The target is a bacterial MoaD/ThiS family protein.

Target sequence: MGVRFQPVGLLKSYCRDLMDPDGSIPLAGREGDTLEVVCRDLGLPVKMISLFLVNGLPQNRTYCLRAGDLVKCVALIGGG

Starting antibody Fv, with the heavy chain (HC) and light chain (LC) each numbered sequentially: VH: EVQLVQSGAEVKKPGASVKVSCKASGYTFTNTRMHWVRQAPGQGLEWMGRIVPYNGNTNYAQKFQGRVTMTRDTSISTAYMELSRLRSDDTAVYYCARAIFEYWGQGTLVTVSS VL: QSVLTQPPSVSEAPRQRVTISCSGSSSNTEFLLVHWYQQLPGKAPKLLIYYDDDRPAGVSDRFSGSKSGTSASLAISGLQSEDEADYYCAALDIRLGSFVFGGGTKLTVL

Here is the predicted structure of the unmutated complex.
């Protein structure tokens, strides 16, 4: 019905208290909000996110959410 | 417009409990954390704990563990903080604030005196 | 629990620049992102800076944040009498899932 956010890897440390057992966070009433605004409200630091996948497709932080979106958030991984 | 409206000031005797409410409007109450912060007269801000309204998960500062209980009623978008076994140094303004503290309630003065 | 240390007070002349420091305890990996709040007398705190250096809409660009190692700083340029307030840093302790405020810094504009 609503949007779901799935922070992965290191990002989970910011959101464990919000997560369902499957690692996703259900959100209501977020249609039309940007990924950036939602991350701020969840305490997910956007500057640590290298990639947003919305329903499996890359989107930038200004993407406006739609009903039923599943958002996977992938952290920057330290390079060599 | 996001608003957090808290219950009114209270005067309590040592040994009693107080329960402060924080009614949220202007956003979906279940989407963000709600924090409780207090400030004794002339002192700094002290984080007491937070609740996740979606699932009821709580985390309390160690100082308040065993004396504080945070709850919520999602049907009326209201968070509650109850502090028990009050003593005079619990006299403070108690605030609710959401998420990364970008919105704060107006504060609730709790005075504990004999 | 972690401690954030701030100077108790700072002062500077009008139109000048002041910085307020915020130092964490021993482990950088437990303090990832710092927020800053302004509290005017008799008012609730107001968010100035979040995630070290991000500024919310409506906050003047005279306020800026930075972080290096275990230390964060709030800078205020072009000081005005209206900037006289208490300033608090805060951070999430990721290991404990708890939030910590610094002791606060009173800014006086002389």
């Amino acid at each position: 019905m609503g949007v779901r956010f799935q922070p992965v890897g290191l990002l989970k440390s910011y959101c464990r208290d919000l997560m369902d057992p499957d690692g996703s966070i259900p959100l209501a009433g977020r249609e039309g909000d940007t990924l950036e605004v939602v991350c701020r409200d969840l305490g997910l630091p956007v500057k640590m996110i290298s990639l947003f996948l919305v329903n499996g497709l890359p989107q930038n932080r200004t993407y406006c959410l739609r009903a039923g979106d599943l958002v996977k958030c992938v952290a920057l991984i330290g390079g060599g | 417009e996001v608003q957090l409206v808290q219950s009114g000031a209270e005067v309590k005797k040592p040994g009693a409990s107080v329960k402060v409410s924080c009614k949220a409007s202007g956003y979906t109450f279940t989407n963000t954390r709600m924090h409780w912060v207090r400030q004794a007269p002339g002192q700094g801000l002290e984080w007491m704990g937070r609740i996740v309204p979606y699932n009821g998960n709580t985390n309390y500062a160690q100082k308040f563990q065993g004396r504080v209980t945070m709850t919520r009623d999602t049907s009326i978008s209201t968070a509650y903080m109850e502090l028990s076994r009050l003593r005079s140094d619990d006299t403070a303004v108690y605030y609710c604030a959401r998420a990364i503290f970008e919105y704060w309630g107006q504060g609730t003065l709790v005075t504990v005196s004999s | 629990q972690s401690v954030l240390t701030q100077p108790p007070s700072v002062s500077e002349a009008p139109r000048q620049r002041v910085t307020i420091s915020c130092s964490g305890s021993s482990s950088n990996t437990e303090f990832l992102l710092v927020h800053w709040y302004q509290q005017l007398p008799g008012k609730a705190p107001k968010l100035l800076i979040y995630y070290d250096d991000d500024r919310p809409a409506g906050v003047s660009d005279r306020f800026s944040g930075s972080k290096s190692g275990t230390s964060a700083s709030l800078a205020i340029s072009g000081l005005q009498s209206e900037d006289e307030a208490d300033y608090y840093c805060a951070a999430l302790d990721i290991r404990l899932g708890s939030f910590v405020f610094g002791g606060g810094t009173k800014l006086t504009v002389l």

All structures and binding effects described here are computed, and none has been measured.

Round 1 makes the substitution HC Tyr54Asp, which is predicted to bind worse than the starting design. The tyrosine, in CDR-H2, hydrogen-bonds to target Asp20 and lies against both that residue and Pro26. Aspartate gives up these contacts and puts a negative charge beside Asp20, so lost packing and repulsion probably both contribute. The starting design remains the running best.

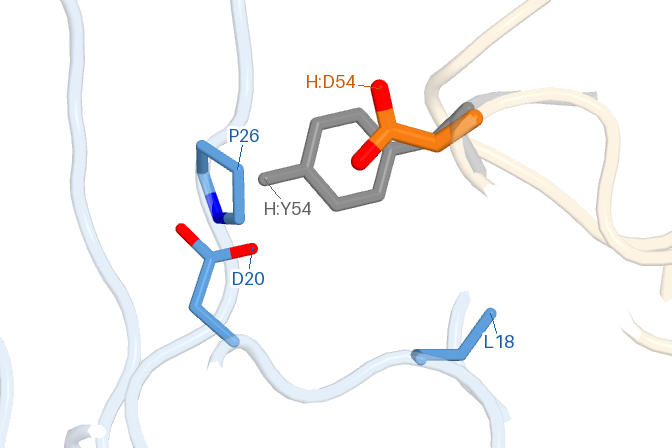
HC Tyr54Asp near target Leu18, Asp20 and Pro26, with the old side chain in gray, the new one in orange and target residues in blue. Dashes in these pictures mark polar contacts in a single prediction; only those that persist from model to model count as bonds in the text.

In round 2, HC Arg33Tyr + HC Ile100Val is expected to reduce affinity sharply. Arg33, in CDR-H1, forms a salt bridge with target Asp17, rests against Leu18 and hydrogen-bonds to the backbone of Tyr14 and Leu42. Ile100, in CDR-H3, leans on target Arg40. The variant cannot be placed reliably on the target and is dropped. Losing so well-connected an arginine is the likelier cause, but the pair does not separate the effects.

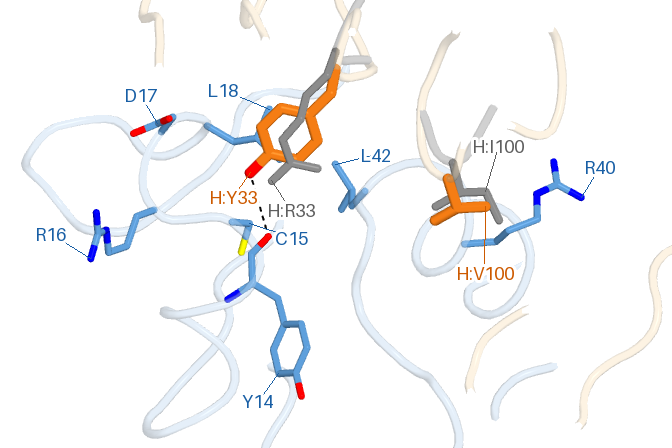
HC Arg33Tyr + HC Ile100Val, shown with target Tyr14, Asp17, Leu18, Arg40 and Leu42.

Round 3 tries HC Tyr54Trp, and by the model it is less likely to bind. The indole still covers target Pro26, but the hydrogen bond and packing with Asp20 disappear. An aromatic surface alone seems insufficient, whereas tyrosine offers a ring for the proline and a hydroxyl suited to the carboxylate. Tyr54 stays.

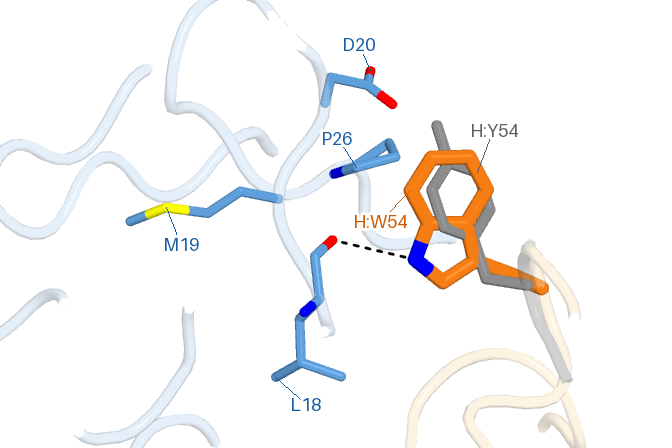
HC Tyr54Trp beside target Leu18, Met19, Asp20 and Pro26.

HC Arg50Tyr, in round 4, is predicted to be highly damaging. This CDR-H2 arginine joins HC Arg33 in pairing with Asp17, which sits on a target helix. Tyrosine still touches Asp17 and even hydrogen-bonds to it, but the salt bridge is gone. I infer that a neutral donor is a poor replacement for positive charge here, and the arginine is retained.

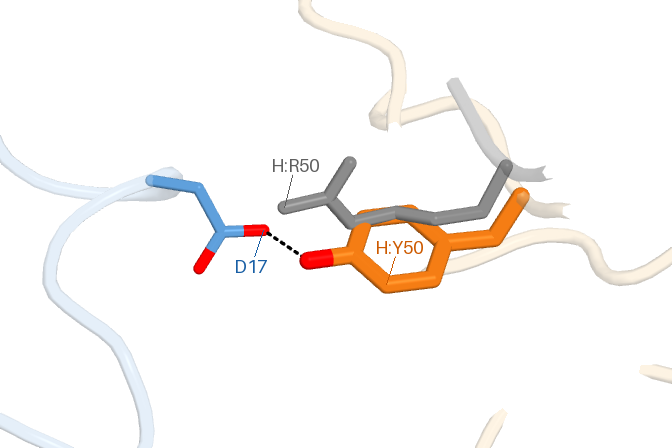
HC Arg50Tyr next to target Asp17.

Round 5 combines LC Tyr50Gln + LC Leu92Trp and is predicted to bind much worse. The framework tyrosine lies against target Arg40, which glutamine only grazes. In CDR-L3, tryptophan contacts target Tyr14 as leucine did, while elsewhere LC Asp54 loses its salt bridge to target Lys47. Either the missing ring at Arg40 or the extra bulk at Tyr14 could be responsible, and neither substitution is kept.

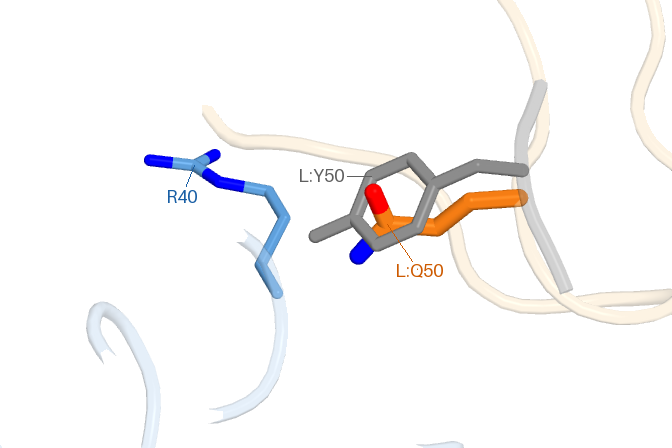
LC Tyr50Gln with target Arg40.

Round 6 introduces LC Leu92His, which is expected to enhance affinity. Histidine sits against target Tyr14 just as leucine does, so the contacts offer no clear explanation. A compact, polar aromatic ring may simply be a better partner for the phenol. This design becomes the running best.

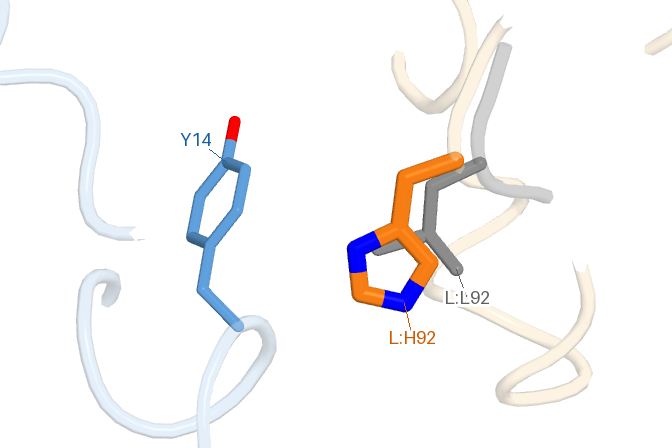
LC Leu92His against target Tyr14.

In round 7, LC Ile94Thr is predicted to be tolerated, with essentially no change in binding. Both residues contact target Ser13 and Tyr14 from CDR-L3. They share a beta-branched shape, which may matter more here than hydrophobicity. With nothing gained, the running best keeps Ile94.

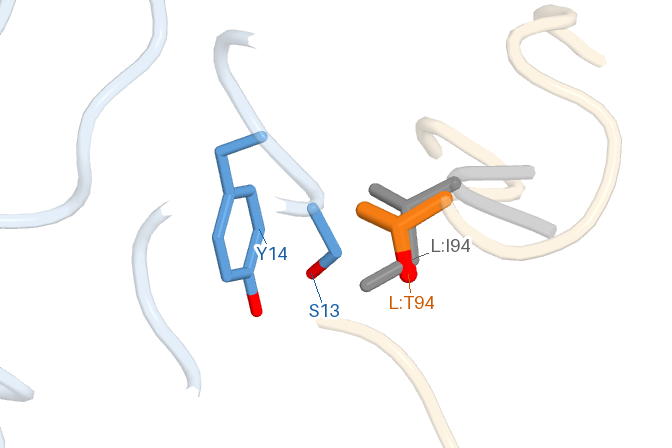
LC Ile94Thr alongside target Ser13 and Tyr14.

The model makes HC Arg98Gly, in round 8, less likely to bind. At the base of CDR-H3, the arginine forms a salt bridge with target Asp41 while sitting near the like charge of Arg40. Glycine has no persistent contact with the target. The bridge apparently outweighs the repulsion, though glycine could also loosen the loop, and Arg98 stays.

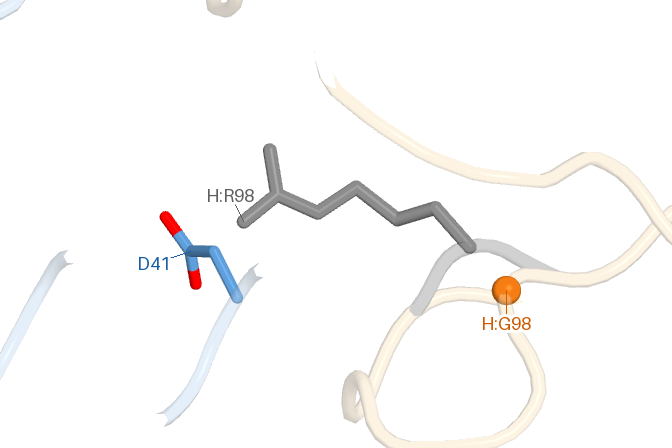
HC Arg98Gly near target Asp41.

Round 9 tests HC Arg33Lys, and predicted affinity falls steeply. The positive charge is conserved, yet no dependable bound structure emerges. A guanidinium group can donate hydrogen bonds across a broad plane, which plausibly lets it engage target Asp17 and the backbone of Tyr14 and Leu42 together. Lysine's compact amino group is less suited to that span, and it is not adopted.

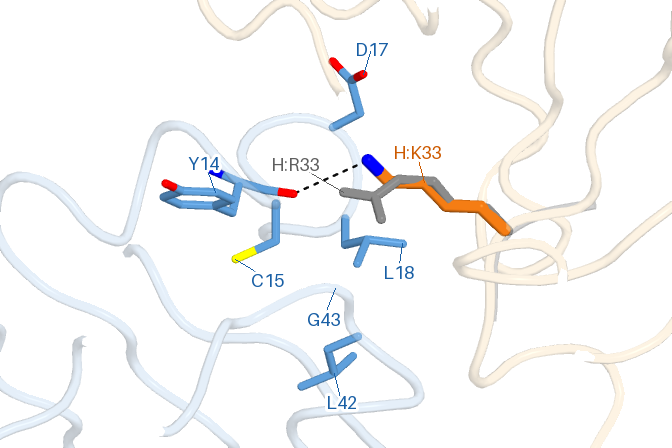
HC Arg33Lys among target Tyr14, Cys15, Asp17, Leu18, Leu42 and Gly43.

In round 10, HC Gly56Val is predicted to be advantageous. Neither residue makes lasting contact with the target from this CDR-H2 position. Elsewhere, HC Thr32 loses touch with target Asp41 and LC Tyr51 with Gly43, so the contacts do not account for the gain. Valine might restrain the loop that carries HC Tyr54, but that is conjecture. It joins LC His92 in the running best.

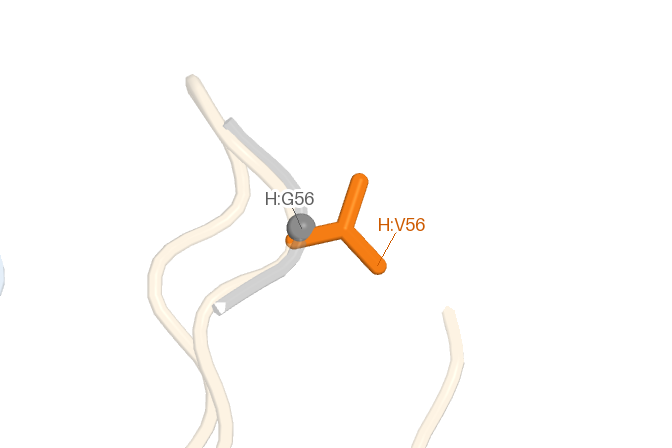
HC Gly56Val, with no target residue close enough to be drawn.

Round 11 pairs HC Arg33Asn + LC Glu30Arg and is predicted to bind far worse. The binding mode becomes uncertain, leaving no new contacts to interpret. Asparagine has neither the length nor the charge with which arginine engages target Asp17, whereas the CDR-L1 glutamate had no stable target contact to lose. That points toward HC position 33, although the LC charge reversal may contribute. Both are discarded.

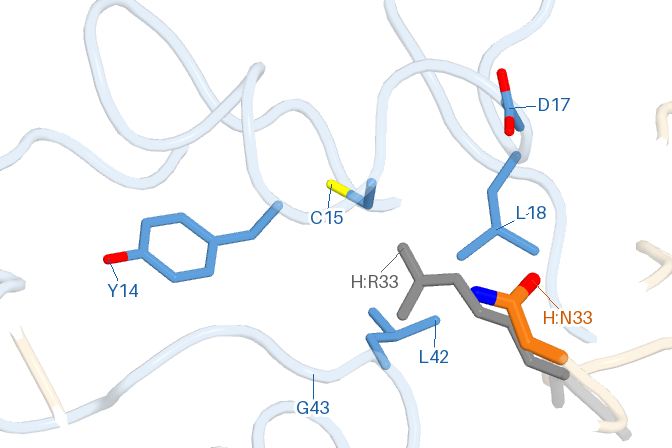
HC Arg33Asn with target Tyr14, Cys15, Asp17, Leu18, Leu42 and Gly43.

For HC Arg33Ser + LC Phe31Leu, in round 12, a large reduction in affinity is expected. Again the model finds no convincing placement. Serine is presumably too short to span target Tyr14, Asp17 and Leu42, while the CDR-L1 phenylalanine only brushed Tyr14. The leucine's own effect is unresolved, and the running best is unchanged.

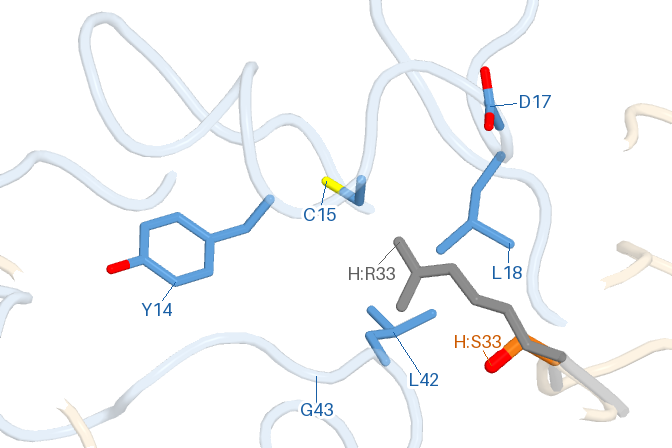
HC Arg33Ser with target Tyr14, Cys15, Asp17, Leu18, Leu42 and Gly43.

Round 13 brings HC Thr28Ser + HC Glu102Asp, which is predicted to bind better. In CDR-H1, threonine only skims the target loop from Ala28 to Arg30, whereas serine hydrogen-bonds to the Ala28 backbone and settles against Arg30. In CDR-H3, the shorter acid remains close to the like charge of target Asp41, and HC Arg98 now lies near target Arg30, another like charge. The serine's hydrogen bond is an attractive explanation, but neither substitution is tested alone. Both enter the running best.

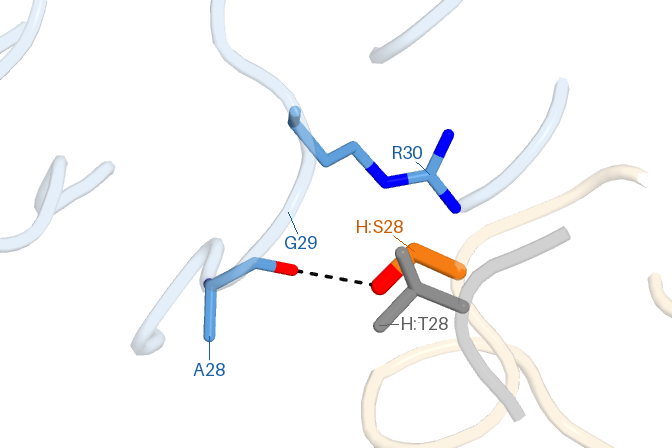
HC Thr28Ser beside target Ala28, Gly29 and Arg30.

In round 14, HC Arg33Lys + HC Asn57Arg is much less likely to bind, by the model. This time lysine can be placed, and it keeps the salt bridge to target Asp17, the contact with Leu18 and the hydrogen bond to the Tyr14 backbone. It misses the Leu42 backbone. In CDR-H2, Arg57 touches Asp17 as asparagine did and adds hydrogen bonds to the backbone of Asp17 and Met19. Taken with round 9, this suggests that charge alone cannot stand in for Arg33. The pair is set aside, with the separate effect of Arg57 unknown.

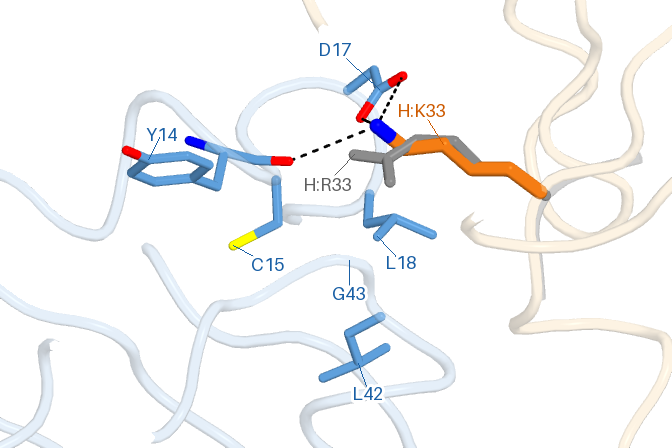
HC Arg33Lys among target Tyr14, Cys15, Asp17, Leu18, Leu42 and Gly43.

Round 15 makes HC Asp102Gly, which is expected to reduce affinity. Glycine removes the like charge near target Asp41 and makes no regular contact of its own. Across the interface, LC Tyr51 gains contacts with target Arg40 and Gly43, but LC Asp54 loses its bridge to Lys47, LC His92 leaves Tyr14 and LC Ile94 leaves Ser13. Perhaps the aspartate supports a CDR-H3 shape that helps position the LC. It stays in the running best.

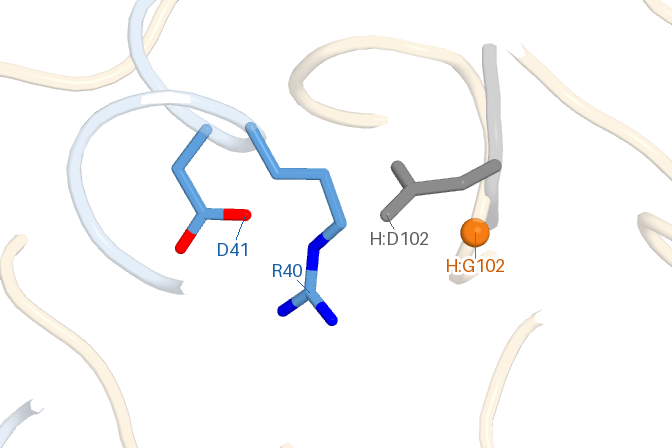
HC Asp102Gly near target Arg40 and Asp41.

HC Asn31Phe + LC Asp53Glu, in round 16, is predicted to be damaging. The CDR-H1 asparagine hydrogen-bonds to target Arg30 and the backbone of Pro26 and Ala28. Phenylalanine lies along Pro26, Leu27 and Ala28 but cannot make those bonds. In CDR-L2, glutamate preserves the salt bridge to target Lys47, although neighbouring LC Asp54 loses its own. LC Tyr51 also loses its bond to the Gly43 backbone, and LC His92 its contact with Tyr14. Either substitution could be at fault, and neither is carried forward.

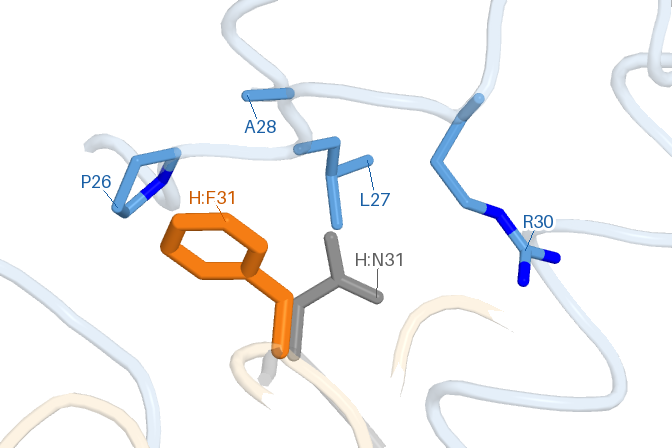
HC Asn31Phe beside target Pro26, Leu27, Ala28 and Arg30.

The best design overall comes from round 13 and carries HC Thr28Ser + HC Gly56Val + HC Glu102Asp + LC Leu92His. It is predicted to bind far better than the start, with a confidently modelled interface.

Final sequence: VH: EVQLVQSGAEVKKPGASVKVSCKASGYSFTNTRMHWVRQAPGQGLEWMGRIVPYNVNTNYAQKFQGRVTMTRDTSISTAYMELSRLRSDDTAVYYCARAIFDYWGQGTLVTVSS VL: QSVLTQPPSVSEAPRQRVTISCSGSSSNTEFLLVHWYQQLPGKAPKLLIYYDDDRPAGVSDRFSGSKSGTSASLAISGLQSEDEADYYCAAHDIRLGSFVFGGGTKLTVL

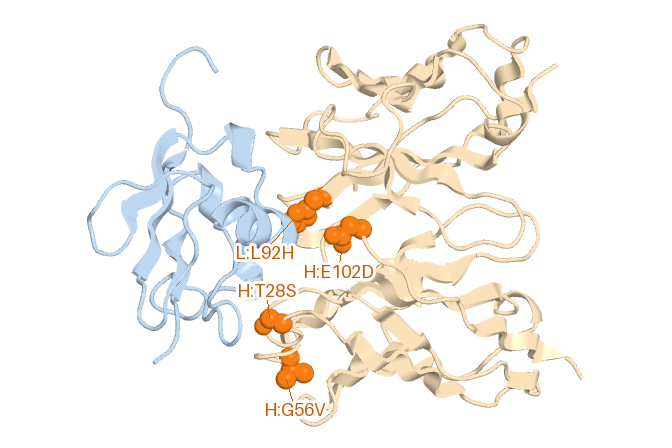
The whole final complex, with the target in pale blue, the binder in pale orange and the side chains that differ from the start as orange spheres.

For this target, the predictions favor arginines facing the acidic helix residues: HC Arg33 and Arg50 at Asp17, and HC Arg98 at Asp41. Arg33 also ties into the target backbone at Tyr14 and Leu42, and every variant lacking it is predicted to bind far worse, even with lysine in its place. The target loop from Asp20 to Arg30 appears to want hydrogen-bonding partners, with tyrosine at HC 54 and small polar residues at HC 28 and 31, although the evidence for those last positions comes from paired substitutions.

On the LC, the predictions favor histidine at 92 against target Tyr14 and accept isoleucine or threonine at 94. The best design also keeps LC Tyr50 on target Arg40, Tyr51 along Gly43 to Pro45, and Asp53 and Asp54 at Lys47, though none is tested alone. Valine is preferred to glycine at HC 56 despite making no steady contact. The predictions argue against an acid beside target Asp20, against trading a salt bridge or hydrogen bond for aromatic bulk, and against glycine at HC 98 or 102, even where it removes an apparent repulsion.